The target is a C2 domain-containing protein from Aculeata: MPFKKFRPKFSIYQVCITILEARYLPQNANPLVIVKVGNRKRRTVLREKTDNPIYNEYFVFDFTCSLDNLLNTRITIAVYLRTFVRLKFHGNTSFEVATVWEQPDRQYYHKWAVLTDPKDLTAGPKGYVKCNITVNVKDEKVKVHPEILDEDDIEGNLLLPIGGEKLPFRQRARYVFIVYRADGLPD

The starting binder is a nanobody, numbered sequentially along its chain: DVQLVESGGGSVQAGGSLRLSCAASGRISDFSTMAWFRQAPGKEREFVVAINVEYGVTSYADSVKGRFTISVDNAKDTVYLQMNSLKPEDTAVYYCAAIKYNPDTDDLIPYWGLGTQVTVSS

Co-folded model of the target and the binder:
Amino acid sequence: MPFKKFRPKFSIYQVCITILEARYLPQNANPLVIVKVGNRKRRTVLREKTDNPIYNEYFVFDFTCSLDNLLNTRITIAVYLRTFVRLKFHGNTSFEVATVWEQPDRQYYHKWAVLTDPKDLTAGPKGYVKCNITVNVKDEKVKVHPEILDEDDIEGNLLLPIGGEKLPFRQRARYVFIVYRADGLPD
Amino acid sequence: DVQLVESGGGSVQAGGSLRLSCAASGRISDFSTMAWFRQAPGKEREFVVAINVEYGVTSYADSVKGRFTISVDNAKDTVYLQMNSLKPEDTAVYYCAAIKYNPDTDDLIPYWGLGTQVTVSS
């Protein structure tokens, strides 16, 4: 049987992410969202003293790569809370570009990403981020957004439904801490 | 350990501006946060501003928001504090701080500069 040889085709792709808002964050938080696609990171502005920040920020991540490399690229949406001297991790969701690619029209539109703590999966949901995510191939036509009947129905509009867990089972790091410190520096 | 040396302090009339510098003897990227604190005579040291080194996220005390701006030059391992619209109540010794934060233990370890005097006359 002859040896099969092939070379992956390179194409130009875009991963486009809009961070619209977050909900059910701690009261009086100072949240921002960090979006990571592969090794590239972007952040929203900081919002202050809110548990329901509104951002409406659009990010484009361009890739020239094989489809296999694109599909194995990870997307992470993470919320951090600022105190005076700390920028403290709150929770995230993470999945491969393949998850978006498998969706109708390769998009999530006005979907809610659940935030969890990967070091303590038993803590449950720590809030939600409403977002749009699309994966485009160069020169594709403009996508048609689906109709969303009740965008405030978080459970009806989850980005990763019940069978799409964000992380594998892992041993969690143990912490005990209080987030609402004003000074942040020991004397 | 790191050594922090502040410069740019001095005397200025109310409404004026000053720019403070803080030169680090080591890599600023080894720290999570760079900050400025100040201490007026007879008062406790108080927070002025901080910047997260990795993400550039800033935090300002309410008394200085809109007047002060922190910035970082990673190539020169130097932190700056631009102080505009200065008021007599801004008179203090200003201290640069480099802060290591361990998120696993929640420990903060500060390294302080020697301070630089800022005097704002009415």
């Amino acid at each position: 049987m002859p040896f099969k040889k092939f070379r992956p085709k390179f194409s130009i792709y875009q991963v486009c992410i809009t961070i619209l808002e977050a909900r059910y964050l701690p009261q009086n938080a100072n949240p921002l969202v960090i979006v990571k696609v592969g090794n590239r990171k972007r952040r929203t502005v900081l919002r202050e003293k809110t548990d329901n920040p509104i951002y409406n920020e659009y990010f484009v991540f361009d890739f020239t790569c094989s489809l296999d490399n694109l599909l194995n690229t990870r997307i992470t949406i993470a919320v951090y809370l600022r105190t005076f001297v700390r920028l403290k991790f709150h929770g995230n969701t993470s999945f491969e570009v393949a998850t978006v690619w498998e969706q109708p029209d390769r998009q999530y539109y006005h979907k809610w990403a659940v935030l969890t703590d990967p070091k303590d999966l038993t803590a449950g949901p720590k809030g939600y981020v409403k977002c749009n995510i699309t994966v485009n191939v160069k020169d594709e036509k403009v996508k048609v957004h689906p109709e969303i009947l009740d965008e405030d129905d978080i459970e009806g509009n989850l980005l990763l439904p019940i069978g799409g867990e964000k992380l594998p089972f892992r041993q969690r790091a143990r912490y005990v801490f209080i987030v609402y410190r004003a000074d942040g520096l020991p004397d | 350990d790191v050594q922090l040396v502040e410069s740019g302090g001095g005397s200025v009339q109310a409404g004026g501006s000053l720019r403070l510098s803080c030169a680090a003897s080591g890599r600023i990227s080894d720290f999570s946060t760079m900050a400025w604190f100040r201490q007026a005579p007879g008062k406790e040291r108080e927070f002025v501003v901080a910047i997260n080194v990795e993400y550039g996220v800033t935090s300002y005390a309410d008394s200085v928001k809109g007047r002060f701006t922190i910035s970082v030059d990673n190539a020169k391992d130097t932190v700056y504090l631009q102080m505009n619209s200065l008021k007599p109540e801004d008179t203090a010794v200003y201290y640069c701080a480099a802060i290591k934060y361990n998120p696993d233990t929640d420990d903060l370890i500060p390294y302080w500069g020697l301070g630089t005097q800022v005097t704002v006359s009415s």

The site has a greasy part, made of the target's Leu32, Ile34, Phe84, Val85 and Leu87, flanked by its positively charged Lys41, Arg43, Arg82 and Arg86. The nanobody lays CDR2 across the strands, while its CDR1, CDR3 and framework meet the loop carrying Val85. Every structure here is computed, and every effect on binding is judged from a model of the interface, with nothing measured.

We begin with N52E, Y55F, Y101V and P103E, and predicted affinity increases. Binder position 52 still rests on the target's Leu87, and 101 on Arg86, while 103 makes no lasting contact. Phe55 gives up tyrosine's hydrogen bond to Lys41 but keeps Ile34 and Leu87 and reaches Tyr80. The added negative charge may suit this basic site, though no change can be credited alone. This variant becomes the parent sequence.

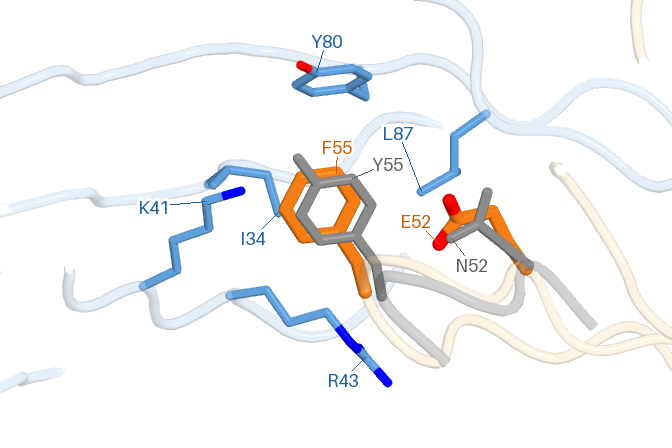
Y55F and N52E near the target's Ile34, Lys41, Tyr80 and Leu87, with old side chains gray, new ones orange and target residues blue. These views use one predicted model apiece and draw its polar contacts as dashes; the text follows the consensus of the predictions, so the two can differ.

With V57Y, predicted binding is much weaker. The binder's Val57, in CDR2, nestles among the target's Leu32, Arg43 and Leu87, and with tyrosine there the model cannot place the nanobody reliably. The ring is probably too big for the space.

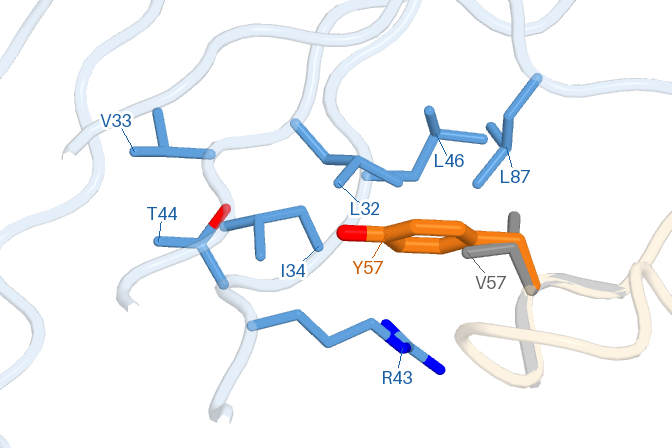
V57Y superimposed on the parent's pose, near the target's Leu32, Arg43 and Leu87.

Next come F55Y and V57T, which fall far behind in the prediction and yield no trustworthy complex. The starting binder docks with Tyr55, so suspicion falls on Thr57: it has valine's shape but would bring a hydroxyl up to the target's leucines. The pairing leaves that unproven.

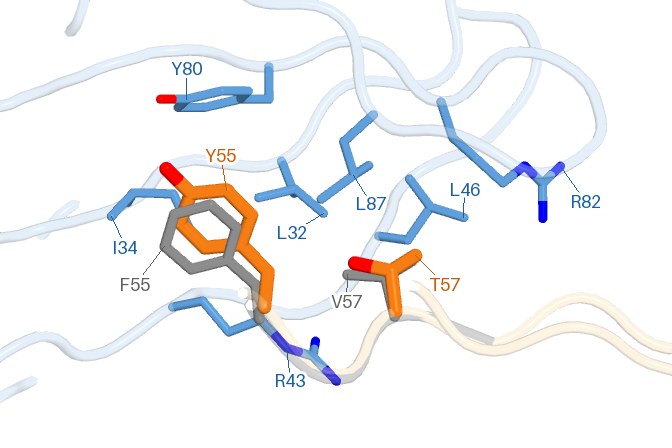
F55Y and V57T on the parent's pose, with the target's Leu32, Ile34 and Leu87.

T33D with E52P underperforms badly in silico. In the parent sequence, Thr33 of CDR1 touches the target's Val85 and hydrogen bonds to its backbone, and Glu52 leans on Leu87. The variant has no dependable pose. Proline may distort CDR2, or aspartate may sit poorly beside Val85.

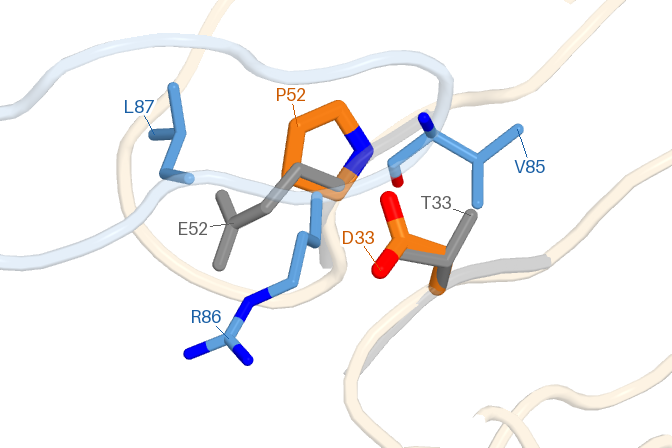
T33D and E52P overlaid on the parent's pose, beside the target's Val85 and Leu87.

For T33E, F55L, D104A and D107S together, predicted affinity decreases, and the nanobody docks differently. Glu33 hydrogen bonds along the target's loop from Thr83 to Val85, but Leu55 loses the grip that phenylalanine had on Ile34, Tyr80 and Leu87. In CDR3, Ala104 stays clear of the target and Ser107 grazes Pro26 and Gln27. Losing the ring, or the acidic groups in CDR3, could be the cost.

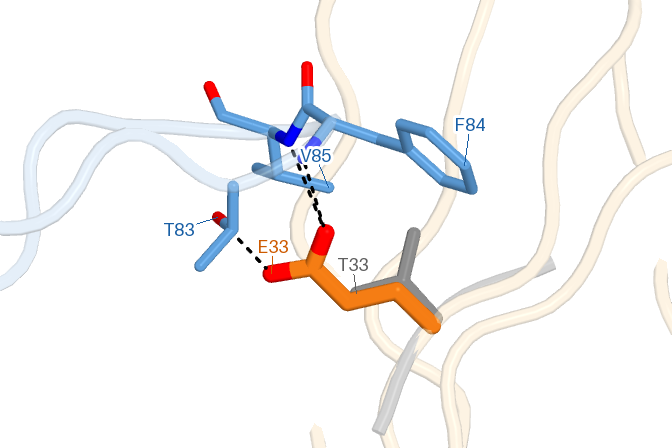
T33E by the target's Thr83, Phe84 and Val85, with the old binder laid onto the new pose.

The single change I99V is inferior by the score. Ile99, in CDR3, only just reaches the target's Val85, and the shorter valine no longer does. The binder's Phe55 also slips off Tyr80. Even a light hydrophobic touch seems worth keeping here.

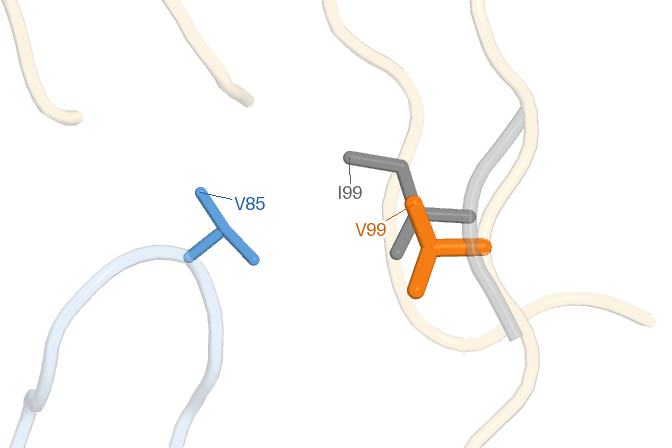
I99V next to the target's Val85.

Combine T33E, A50W, E52F and V57Q, and predicted binding is far weaker, with no credible docking. The binder's Ala50 lies against the target's Val85, where tryptophan is unlikely to fit. Phe52 adds bulk by Leu87, and Gln57 brings a polar group to Leu32. Several of these could be responsible.

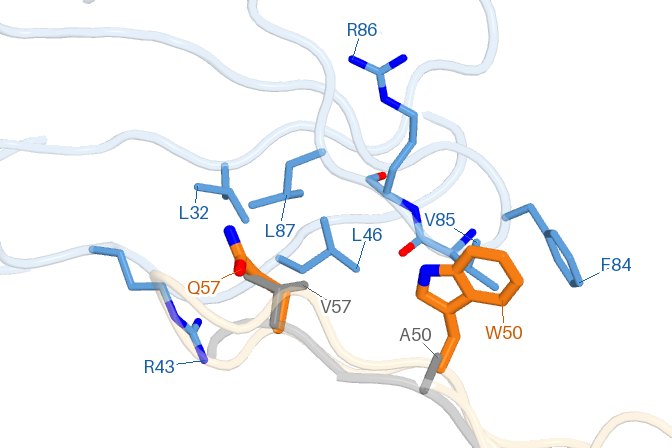
V57Q and A50W on the parent's pose, with the target's Leu32, Arg43, Val85 and Leu87.

Now take T33E alone: it comes out ahead in the prediction. Glutamate drops threonine's hydrogen bond to the target's Val85 backbone, still touches that residue, and reaches a salt bridge with Arg82 and a hydrogen bond to the Leu87 backbone. The binder's backbone at Ala50 and Val57 now bonds to Arg82 too, suggesting that the arginine is held in a useful position. The binder's Phe55 shifts from Tyr80 and Leu87 toward Arg43, and its Asp106 lets go of Lys88. We carry Glu33 forward; the earlier losses with it evidently involve the accompanying changes.

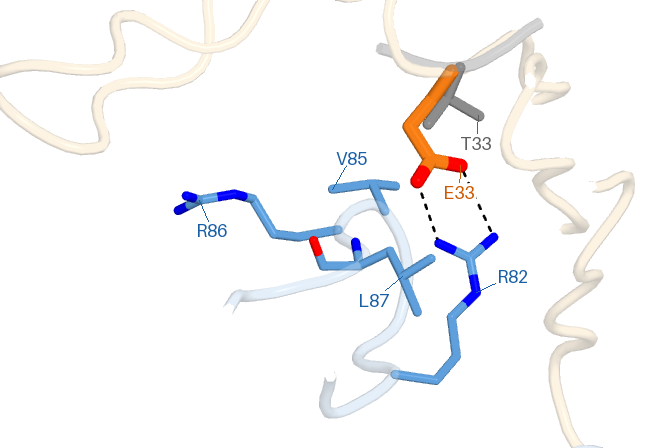
T33E among the target's Arg82, Val85 and Leu87.

A50G, E54P, S59N and L108Y leave predicted affinity about level, in a different pose. Gly50 loses the bond to the target's Arg82, and Pro54 the salt bridge with Lys41. Asn59 keeps serine's hydrogen bond to the Phe84 backbone, while Tyr108 finds Gln27, Asn28 and Thr83. Gains and losses may cancel, and the parent sequence stays.

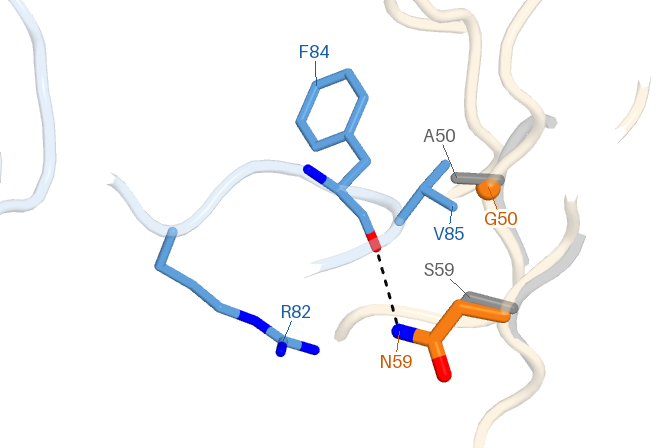
S59N and A50G near the target's Arg82, Phe84 and Val85, with the old binder laid onto the new pose.

E33S underperforms in silico. Serine hydrogen bonds to the target's Val85 backbone, as threonine did, but the salt bridge to Arg82 goes, along with the bond from the binder's Ala50 to that arginine. Asp106 of the binder regains Lys88, apparently too little to compensate.

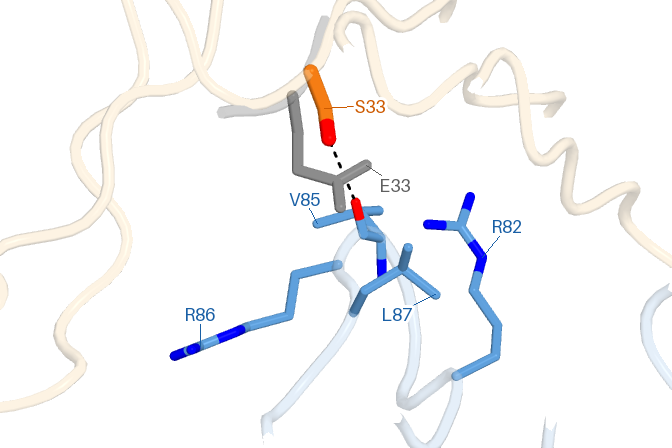
E33S with the target's Arg82, Val85 and Leu87.

With E54Q, predicted affinity decreases. Glu54, in CDR2, pairs with the target's Lys41, whereas glutamine holds no contact and the pose shifts. The side chains are nearly the same size, so the charge is probably what counts.

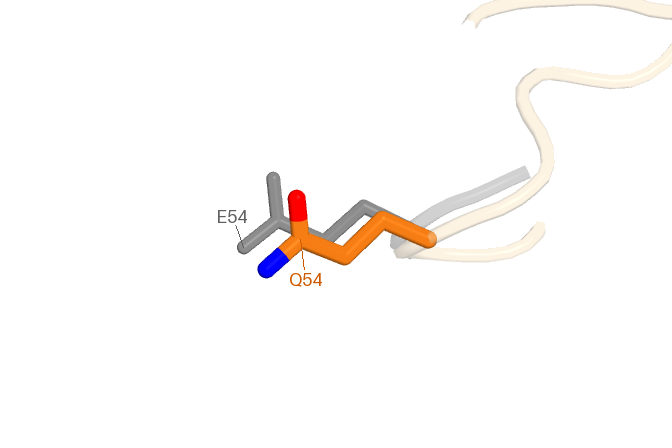
E54Q with the old binder laid onto the new pose, and no target residue near enough to draw.

The variant with I51S, F55M, V57I and V101Q is far inferior by the score, and the model finds no convincing placement. In the parent sequence, Ile51 brushes the target's Arg82, Phe55 covers Ile34, Val57 sits by Leu32 and Leu87, and Val101 meets Arg86. Even isoleucine may crowd position 57, but reshaping so much of CDR2 obscures the cause.

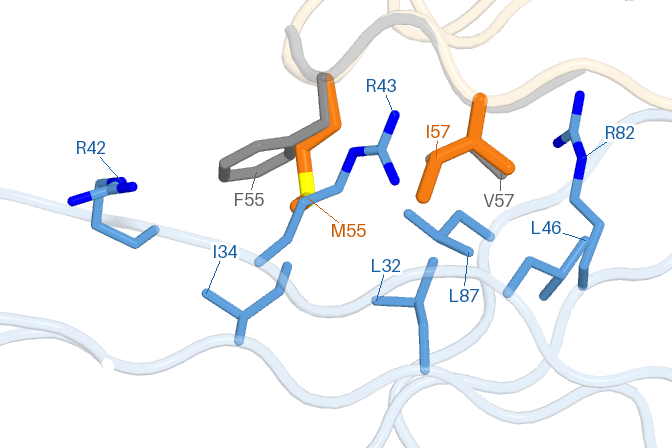
V57I and F55M on the parent's pose, near the target's Leu32, Ile34, Arg43 and Leu87.

D30S with P110Y outperforms the parent sequence in silico. Position 30, in CDR1, has no lasting contact before or after, and Tyr110, in CDR3, merely skims the target's Val85. The binder's Leu108 settles onto Arg86 as its Val101 eases away. Replacing proline might let CDR3 rearrange, but these contacts explain little. Both changes are kept.

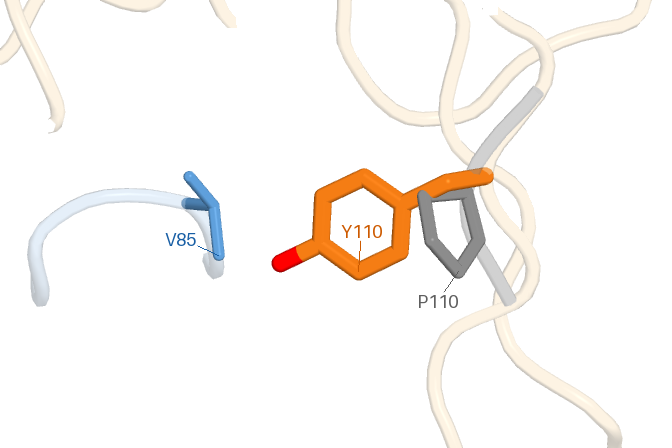
P110Y beside the target's Val85.

For S32N, E33S, I109T and Y110P, predicted binding is weaker. Binder positions 32 and 109 make no firm contact either way, and Pro110 loses the light touch on the target's Val85. Ser33 again forfeits the Arg82 salt bridge, and the backbone bonds from the binder's Ala50 and Val57 go too. Since E33S is costly alone, it probably contributes here.

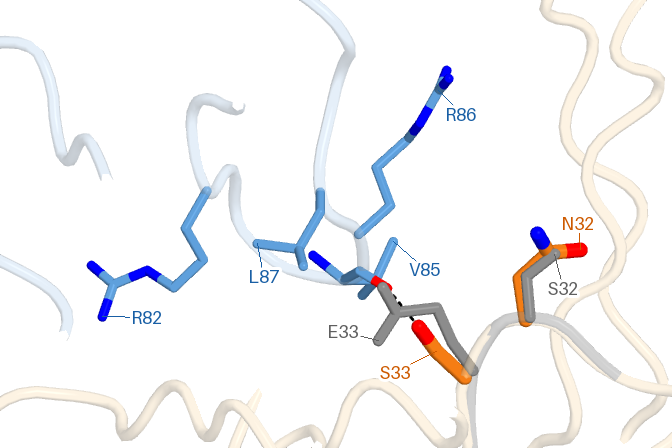
E33S and S32N near the target's Arg82, Val85 and Leu87.

With E33N, E52L, V101I and L108Y, predicted affinity decreases sharply, and no reliable complex emerges. Neutral asparagine cannot form a salt bridge with the target's Arg82, Leu52 removes a charge beside Leu87, and the CDR3 changes enlarge side chains near Arg86. Lost charge is a plausible cause, though it is not isolated.

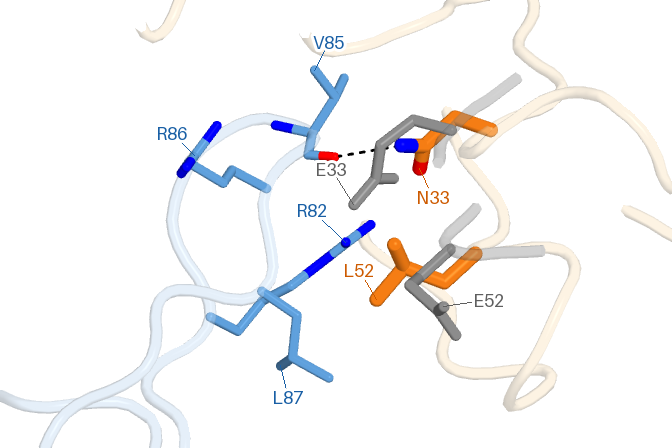
E33N and E52L with the target's Arg82, Val85 and Leu87.

G56L and T105L come out roughly even in the prediction. The binder's Gly56 only grazes the target's Arg43, and Leu56 hydrogen bonds to it through the backbone, which needs no particular side chain. Position 105 remains without steady contact. Neither leucine seems to find anything to bury against, and neither is kept.

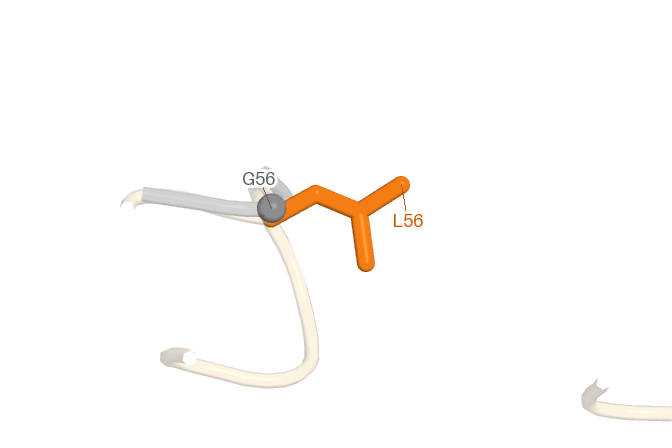
G56L, with no target residue close enough to be drawn.

A50Q falls far behind in the prediction, leaving no dependable pose. The binder's Ala50 fits against the target's Val85 while its backbone bonds to Arg82. A long, polar glutamine probably has no room, which would also fit the result for the variant containing Trp50.

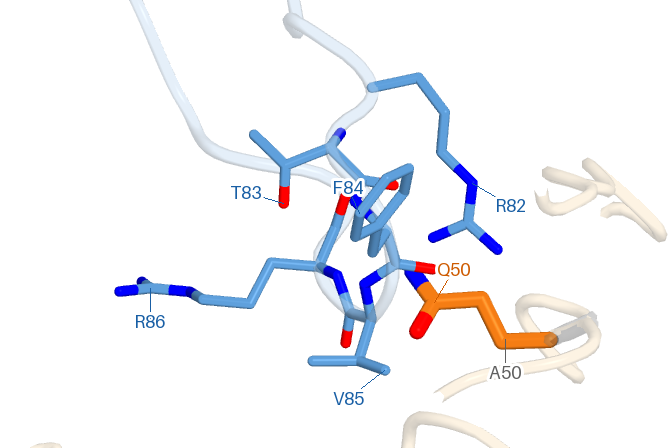
A50Q overlaid on the parent's pose, near the target's Arg82, Phe84 and Val85.

The best design overall carries D30S, T33E, N52E, Y55F, Y101V, P103E and P110Y. Its predicted binding is much stronger than the starting binder's, although confidence in the modelled interface is only moderate.

Here is its sequence: DVQLVESGGGSVQAGGSLRLSCAASGRISSFSEMAWFRQAPGKEREFVVAIEVEFGVTSYADSVKGRFTISVDNAKDTVYLQMNSLKPEDTAVYYCAAIKVNEDTDDLIYYWGLGTQVTVSS

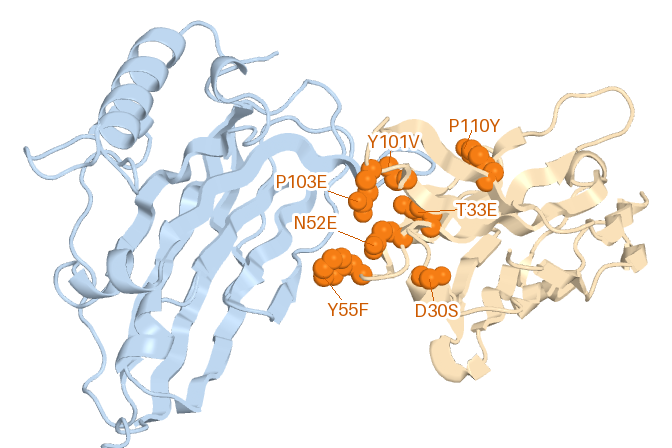
The whole final complex, with the target pale blue, the binder pale orange and side chains that differ from the start as orange spheres.

So what does this target want? The predictions favor acidic side chains that reach its basic ones. The clearest cases are glutamate at binder position 33, facing Arg82, and at 54, facing Lys41. The binder's Asp106 also pairs with Arg86, and its Lys65 with Glu48, though neither is varied here.

Between those charges, the predictions favor a close hydrophobic fit: a small residue at binder position 50 and isoleucine at 99 against Val85, valine at 57 among Leu32 and Leu87, and, less certainly, an aromatic ring at 55 over Ile34. The binder's Phe47 and Ser59 hold the loop around Phe84, and its Glu52 rests on Leu87. Positions 56 and 105 appear tolerant. What the predictions disfavor is bulk at 50 or 57, a shorter side chain at 99, and giving up the charge at 33 or, in this pose, at 54.